The target is a bacterial four helix bundle protein: MRSATSIGANANEASAAQTKKDFIAKMAISSKEARETHYWLRLLQKSQLVPLDYNDYILQIEELIRIITAIVKTSQNNLKR

The starting binder is an antibody Fv: VH: QVQLQESGPGLVKPSETLSLTCTVSGFTDIFDIDHWVRQAPGKGLEWLGVILFNGGTLYNTPFTSRLTISVDTSKNQFSLKLSSVTAADTAVYYCARSNIGYFDHWGQGTLVTVSS VL: EIVLTQSPDFQSVTPKEKVTITCRASQSVSSILHWYQQKPDQSPKLLIKHATTLQSGIPSRFSGSGSGTDFTLTINSLEAEDAATYYCQQSGGLPYTFGQGTKLEIK

Co-folded model of the target and the binder:
Amino acid sequence: MRSATSIGANANEASAAQTKKDFIAKMAISSKEARETHYWLRLLQKSQLVPLDYNDYILQIEELIRIITAIVKTSQNNLKR
Amino acid sequence: QVQLQESGPGLVKPSETLSLTCTVSGFTDIFDIDHWVRQAPGKGLEWLGVILFNGGTLYNTPFTSRLTISVDTSKNQFSLKLSSVTAADTAVYYCARSNIGYFDHWGQGTLVTVSS
Amino acid sequence: EIVLTQSPDFQSVTPKEKVTITCRASQSVSSILHWYQQKPDQSPKLLIKHATTLQSGIPSRFSGSGSGTDFTLTINSLEAEDAATYYCQQSGGLPYTFGQGTKLEIK
């Protein structure tokens, strides 16, 4: 699934950009992809196209979304100061 | 196998900066997230903050003005600086790695004493 | 901040007995609560993740239950090596928080 690998790559690229605005933009992309992964995991859980228990994966992606969201919000607040 | 090891001075004077480094060895998953946690003598565990391998950080609220966590990917290291320390900052400091939210790998811990 | 309150703070028990430790969260953490064992002068060791999932390598006498705000760690047929302090930790909200600990002594 592309979204999990892209989350890691986008977060790494954001750090390499070296400016706060570029960092925030790349972290927002990672947040979007994490939310897409969350949507697809919930869809797979309901459909059972691949018959697995997705509960732990869904909990973990929700935790990751919270971390990324908090980092972006803190970075945006620091930029406005 | 992932291993974490803290290093740094064990004694720091009041008002100075506590500085520690965690060296990480072994395989690293892209979902591995690195943290600092501390434990004052005879007390419980206190989460200090998190750093993503890309350098993004988030700090526990009481530490936002004093704490800096950074990463050096070329050395497989991340570090902690805590400024303006007092005796209340005396603790065992752990670096830890989470699988997102739960800590499945811990360093051995290093005691840092803040004393004149 | 989500406060985790453990009960009891301290318990002295006989080997082979069943032990129950509780953790109450000040607001719902769903099932995103974890349990650790810490022996004197050692780092914490993960026992249970996401309320009920036993970590690899942990004896099956350990189990976890609960969701929302009320969680339980159970040790069936206690062994002498289980003397330790036990902590719950939540990652359902930020900042991450730990319970105050439950010290377990074995007679």

The site is a helical surface on which target Q60, E63 and R66 form a polar patch among the nonpolar L59, L64, I67, A70 and I71. At the start, heavy CDR3 and the light chain surround the polar patch, while heavy CDR2 covers target A70 and I71 and reaches target A11 and S15. Binder residues are labelled heavy or light and numbered sequentially along each chain. All structures and binding effects here are computed, not measured.

The first design, with G to T at heavy position 101, is a weaker predicted binder than the start. This CDR3 glycine only grazes target E63. The threonine variant cannot be placed reliably on the target, so contacts do not explain the loss, and glycine stays.

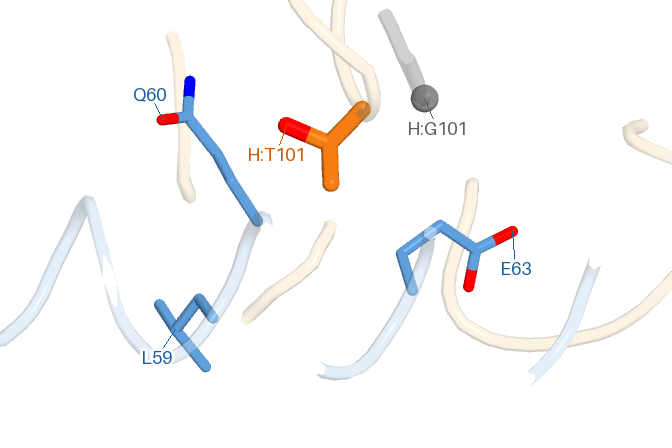
G to T at heavy position 101 near target L59, Q60 and E63, with the old residue gray, the new orange and the target's blue. The close-ups each come from a single predicted structure, whose polar contacts are dashed; the text goes by what most predictions agree on, which may be fewer bonds.

With L to F at light position 94, predicted binding is superior to that of the start. The CDR3 leucine lies against target R66 and I67, and phenylalanine extends this to A70. The pose shifts, bringing heavy I33 and V50 onto target I67 while heavy I100 and light I32 lose some packing. The larger ring plausibly covers the nonpolar surface better in this background, and it is carried forward.

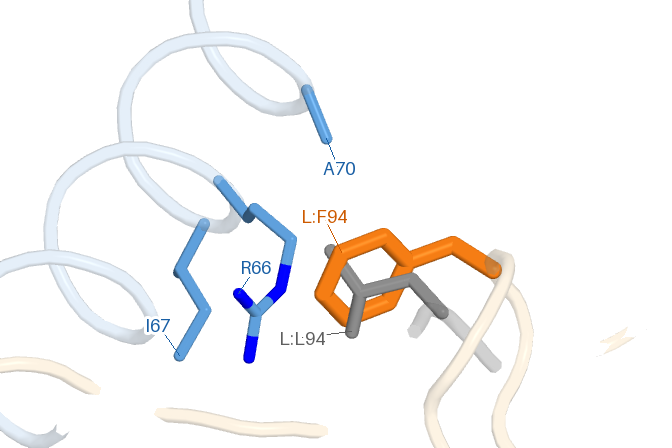
L to F at light position 94, with target R66, I67 and A70.

Substituting N to I at heavy position 54 weakens the modelled interaction relative to the best design so far. The CDR2 asparagine hydrogen bonds to the backbone of target I7 and rests against I7, G8 and A11. Isoleucine gives no dependable pose, though its branched, nonpolar bulk may fit poorly so near the target backbone. Asparagine is retained.

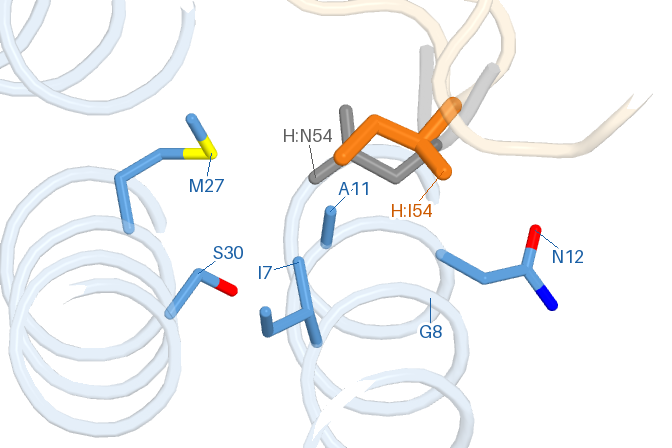
N to I at heavy position 54, with target residues including I7, G8 and A11.

The next design combines I to R at heavy position 33 with T to A at heavy position 57, and is predicted to bind about as strongly as the best design so far. In CDR1, arginine keeps the contact with target I67 but trades packing against E63 and L64 for a hydrogen bond to Q60, which loses its bond to heavy N99. Heavy position 57, in CDR2, only brushes target I71 either way. Gains and losses may cancel, and neither substitution is kept.

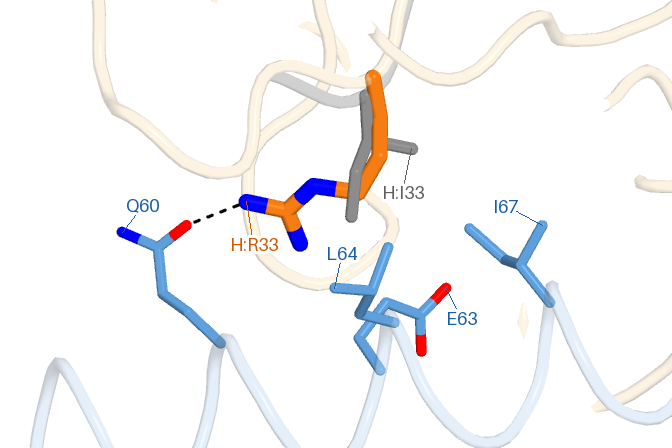
I to R at heavy position 33, with target Q60, E63, L64 and I67.

The predicted effect of I to K at heavy position 100 is positive. Both CDR3 residues touch target L59 and bond to E63 through their backbone, but lysine also lies along target Q60 and D56, forming a salt bridge with the latter. The light S91 backbone gains a bond to target R66, while heavy N99 loses its bond to Q60. Charge pairing may help, as may removing a branched side chain from the loop. Lysine is carried forward.

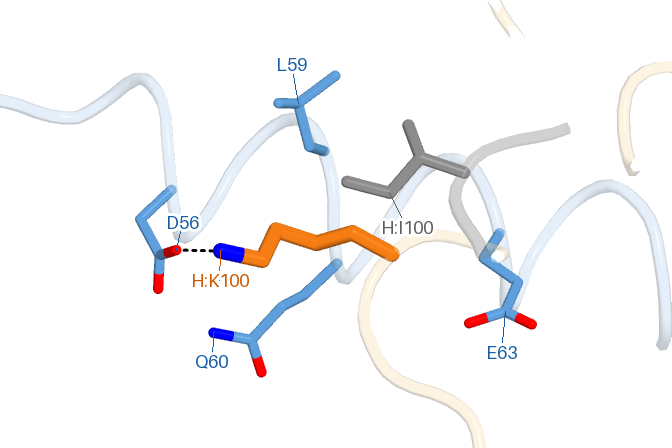
I to K at heavy position 100, with target D56, L59, Q60 and E63.

A design with F to V at heavy position 53 and G to L at heavy position 101 is much like the best design so far in predicted binding. Heavy position 53, in CDR2, remains peripheral. Leucine preserves glycine's backbone bond to target E63 and adds packing against E63 and R66, but light S91, F94 and Y96 lose contacts with that pair. A side chain can apparently fit here without net benefit, and neither substitution is adopted.

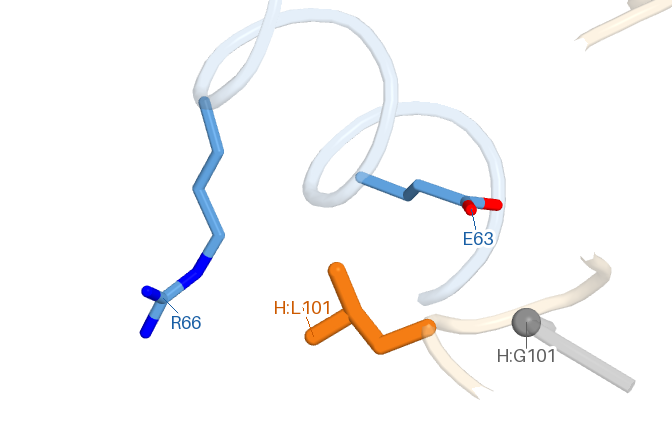
G to L at heavy position 101, with target E63 and R66.

The binder with G to Q at heavy position 55 and Y to H at light position 96 is predicted to be far weaker than the best design so far. The CDR2 glutamine skims target S15, where glycine had no steady contact, and the CDR3 histidine keeps tyrosine's hydrogen bond to target E63. However, E63 loses its packing with heavy I33 and its bonds to heavy S98 and the K100 backbone. This disruption may explain the drop, but cannot be assigned to either substitution alone. Both are discarded.

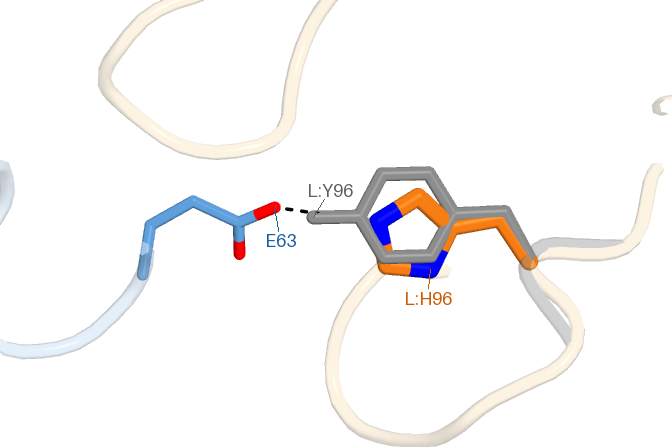
Y to H at light position 96 beside target E63, with the old binder overlaid on the new pose.

Pairing K to N at heavy position 100 with H to Y at light position 50 gives computed binding inferior to the best design so far. Asparagine keeps the contacts with target L59 and E63 and bonds to R66, but gives up Q60 and the D56 salt bridge. Light position 50, in CDR2, makes only marginal contact before and after. The pose shifts, separating heavy L58 from target I71 and breaking the light S91 bond to R66. The two effects cannot be separated, and the pair is dropped.

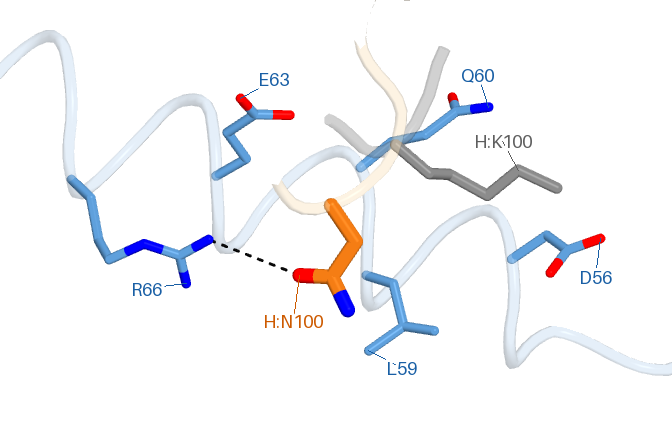
K to N at heavy position 100, with target D56, L59, Q60, E63 and R66.

With L to S at heavy position 58, the modelled interaction roughly keeps the strength of the best design so far. The CDR2 leucine covers target A70 and I71, which serine scarcely reaches, and light F94 also loses contact with target R66. This packing therefore seems to contribute little. Leucine stays.

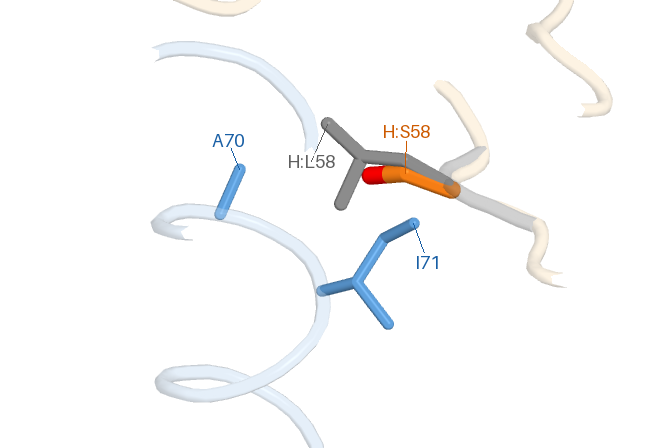
L to S at heavy position 58 near target A70 and I71, with the old binder overlaid on the new pose.

The design with G to A at light position 92 is expected to bind about as strongly as the best design so far. Either CDR3 residue only grazes target R66, so the added methyl group appears tolerated but idle. It is not carried forward.

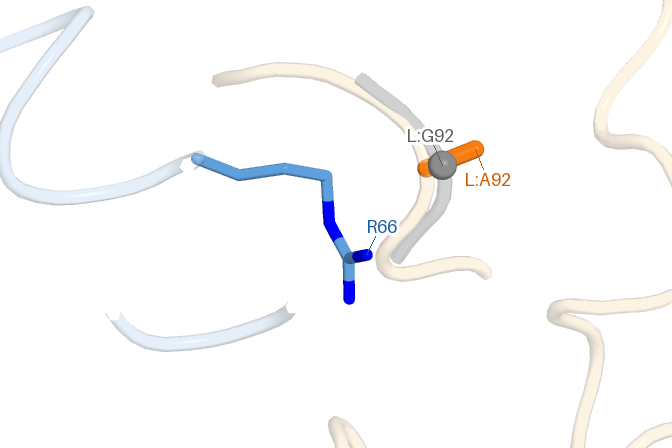
G to A at light position 92, with target R66.

The computed effect of K to F at heavy position 100 is negative. Phenylalanine still lies against target D56, L59 and Q60, but lacks the salt bridge and the backbone bond to E63. Heavy I33, S98 and G101 also lose their hold on target E63, suggesting that the bulky ring disturbs how the loop meets this glutamate. Lysine is retained.

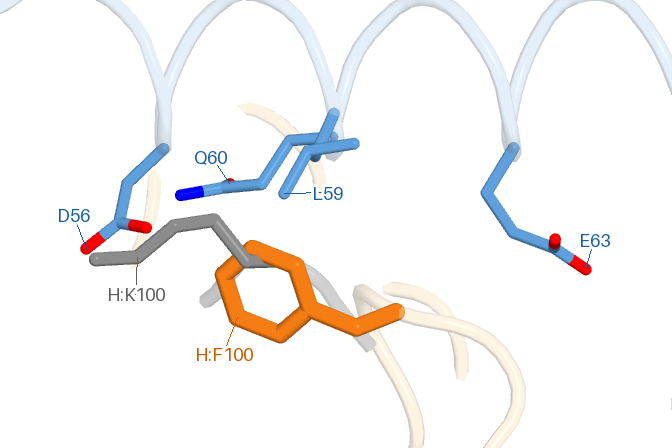
K to F at heavy position 100, with target D56, L59, Q60 and E63.

The variant with L to I at heavy position 58 and F to L at light position 94 is about equal in predicted binding to the best design so far. Isoleucine still covers target A70 and I71, and in a shifted pose leucine reaches target R66, I67 and A70 as phenylalanine did. Heavy N99 and light I32 gain packing against target Q60 and R66, respectively. Covering this surface may matter more than having an aromatic ring. Neither substitution is kept.

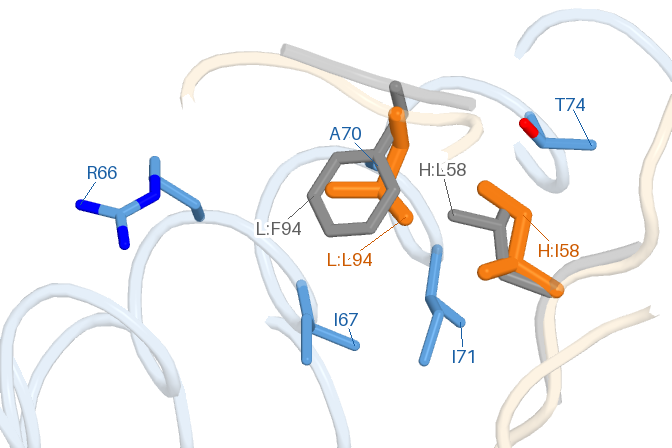
F to L at light position 94 and L to I at heavy position 58, with target R66, I67, A70, I71 and T74.

The binder with S to K at light position 31 is predicted to be comparable to the best design so far. Neither residue at this CDR1 position makes lasting contact with the target, so the new charge presumably finds no partner. Serine stays.

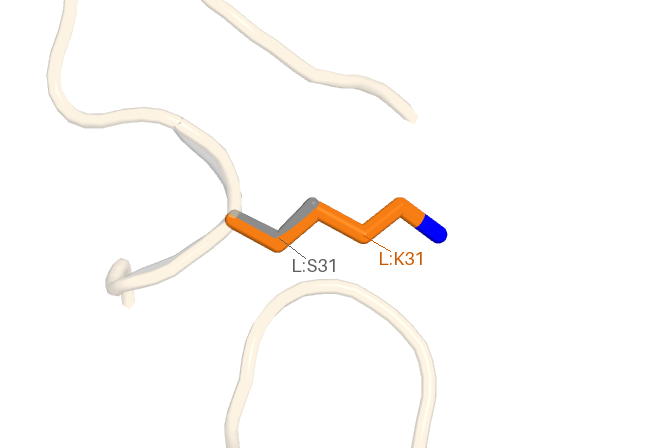
S to K at light position 31, with the old binder overlaid on the new pose and no target residue close enough to draw.

With N to G at heavy position 54, computed binding is essentially indistinguishable from the best design so far. Asparagine in this background only brushes target M27, whereas glycine bonds to target S15 through its backbone, and light I32 gains contact with target R66. The amide appears dispensable, so the earlier loss with isoleucine more likely reflects its shape. Glycine is not adopted.

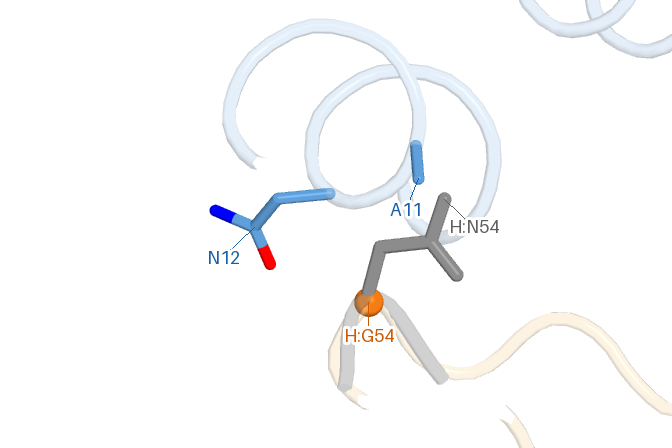
N to G at heavy position 54 near target A11 and N12, with the old binder overlaid on the new pose.

Combining I to F at heavy position 33 with S to A at heavy position 98 leaves the modelled strength about level with the best design so far. Phenylalanine adds target L64 to isoleucine's contacts with E63 and I67, and nearby heavy D29 and F31 engage target Q60. In CDR3, alanine cannot make serine's hydrogen bond to target E63. Backbone bonds from heavy K100 and G101 to E63, and from light S91 to R66, also disappear. New contacts may offset these losses, and neither substitution is kept.

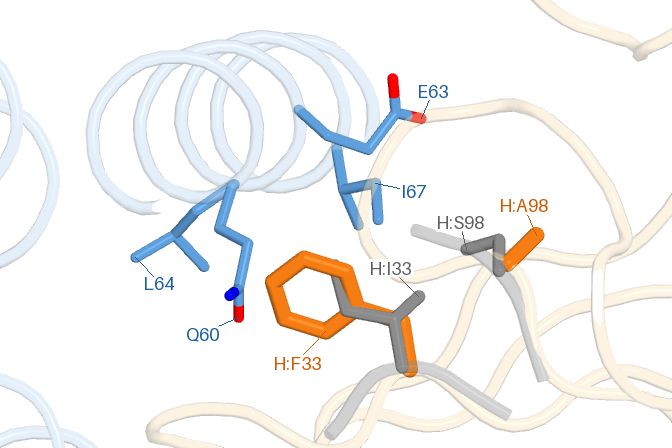
I to F at heavy position 33 and S to A at heavy position 98 near target Q60, E63, L64 and I67, with the old binder overlaid on the new pose.

A design with F to S at heavy position 53 and K to A at heavy position 100 is predicted to bind more strongly than the best design so far. Heavy position 53 exchanges a faint contact with target L64 for one with N12. Alanine gives up target D56 but keeps the packing against L59 and Q60 and the backbone bond to E63. Heavy N99 now bonds to and lies against target Q60, and light H50 meets target L59, although heavy L58 leaves target I71. The salt bridge is thus not essential, and a small residue may let its neighbours settle closer, but neither substitution can be credited alone. Both are kept.

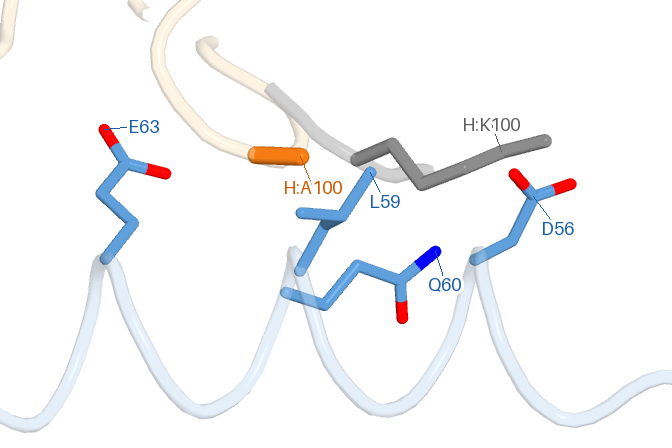
K to A at heavy position 100, with target D56, L59, Q60 and E63.

The best design overall differs from the start by F to S at heavy position 53, I to A at heavy position 100 and L to F at light position 94. Its predicted binding is far better than the start's, and its interface is modelled with moderate confidence.

Its sequence is: VH: QVQLQESGPGLVKPSETLSLTCTVSGFTDIFDIDHWVRQAPGKGLEWLGVILSNGGTLYNTPFTSRLTISVDTSKNQFSLKLSSVTAADTAVYYCARSNAGYFDHWGQGTLVTVSS VL: EIVLTQSPDFQSVTPKEKVTITCRASQSVSSILHWYQQKPDQSPKLLIKHATTLQSGIPSRFSGSGSGTDFTLTINSLEAEDAATYYCQQSGGFPYTFGQGTKLEIK

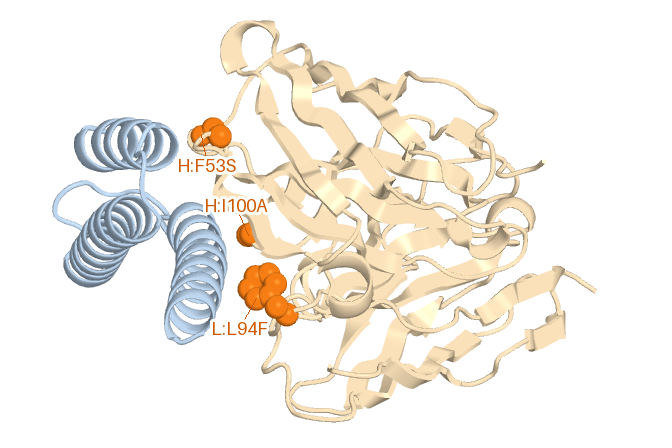
The whole final complex, with the target pale blue, the binder pale orange and side chains that differ from the start as orange spheres.

The predictions favor a binder that surrounds target E63 with hydrogen bond donors, here the hydroxyls of heavy S98 and light Y96 and the backbone of heavy positions 100 and 101. Alongside, the heavy N99 amide engages target Q60 and the light S91 backbone engages target R66. The nonpolar stretch from target L64 to I71 suits hydrophobic side chains at heavy positions 31, 33, 50 and 52, and one at light position 94 that reaches target A70. At heavy position 100, lysine fares better than isoleucine or phenylalanine, and alanine paired with heavy S53 fares best. Heavy position 58 and light positions 31 and 92 tolerate the substitutions tried, without gain. The predictions disfavor threonine at heavy position 101, isoleucine at heavy position 54, heavy N100 with light Y50, and especially heavy Q55 with light H96, and they caution against loosening the hold on target E63 without compensating contacts.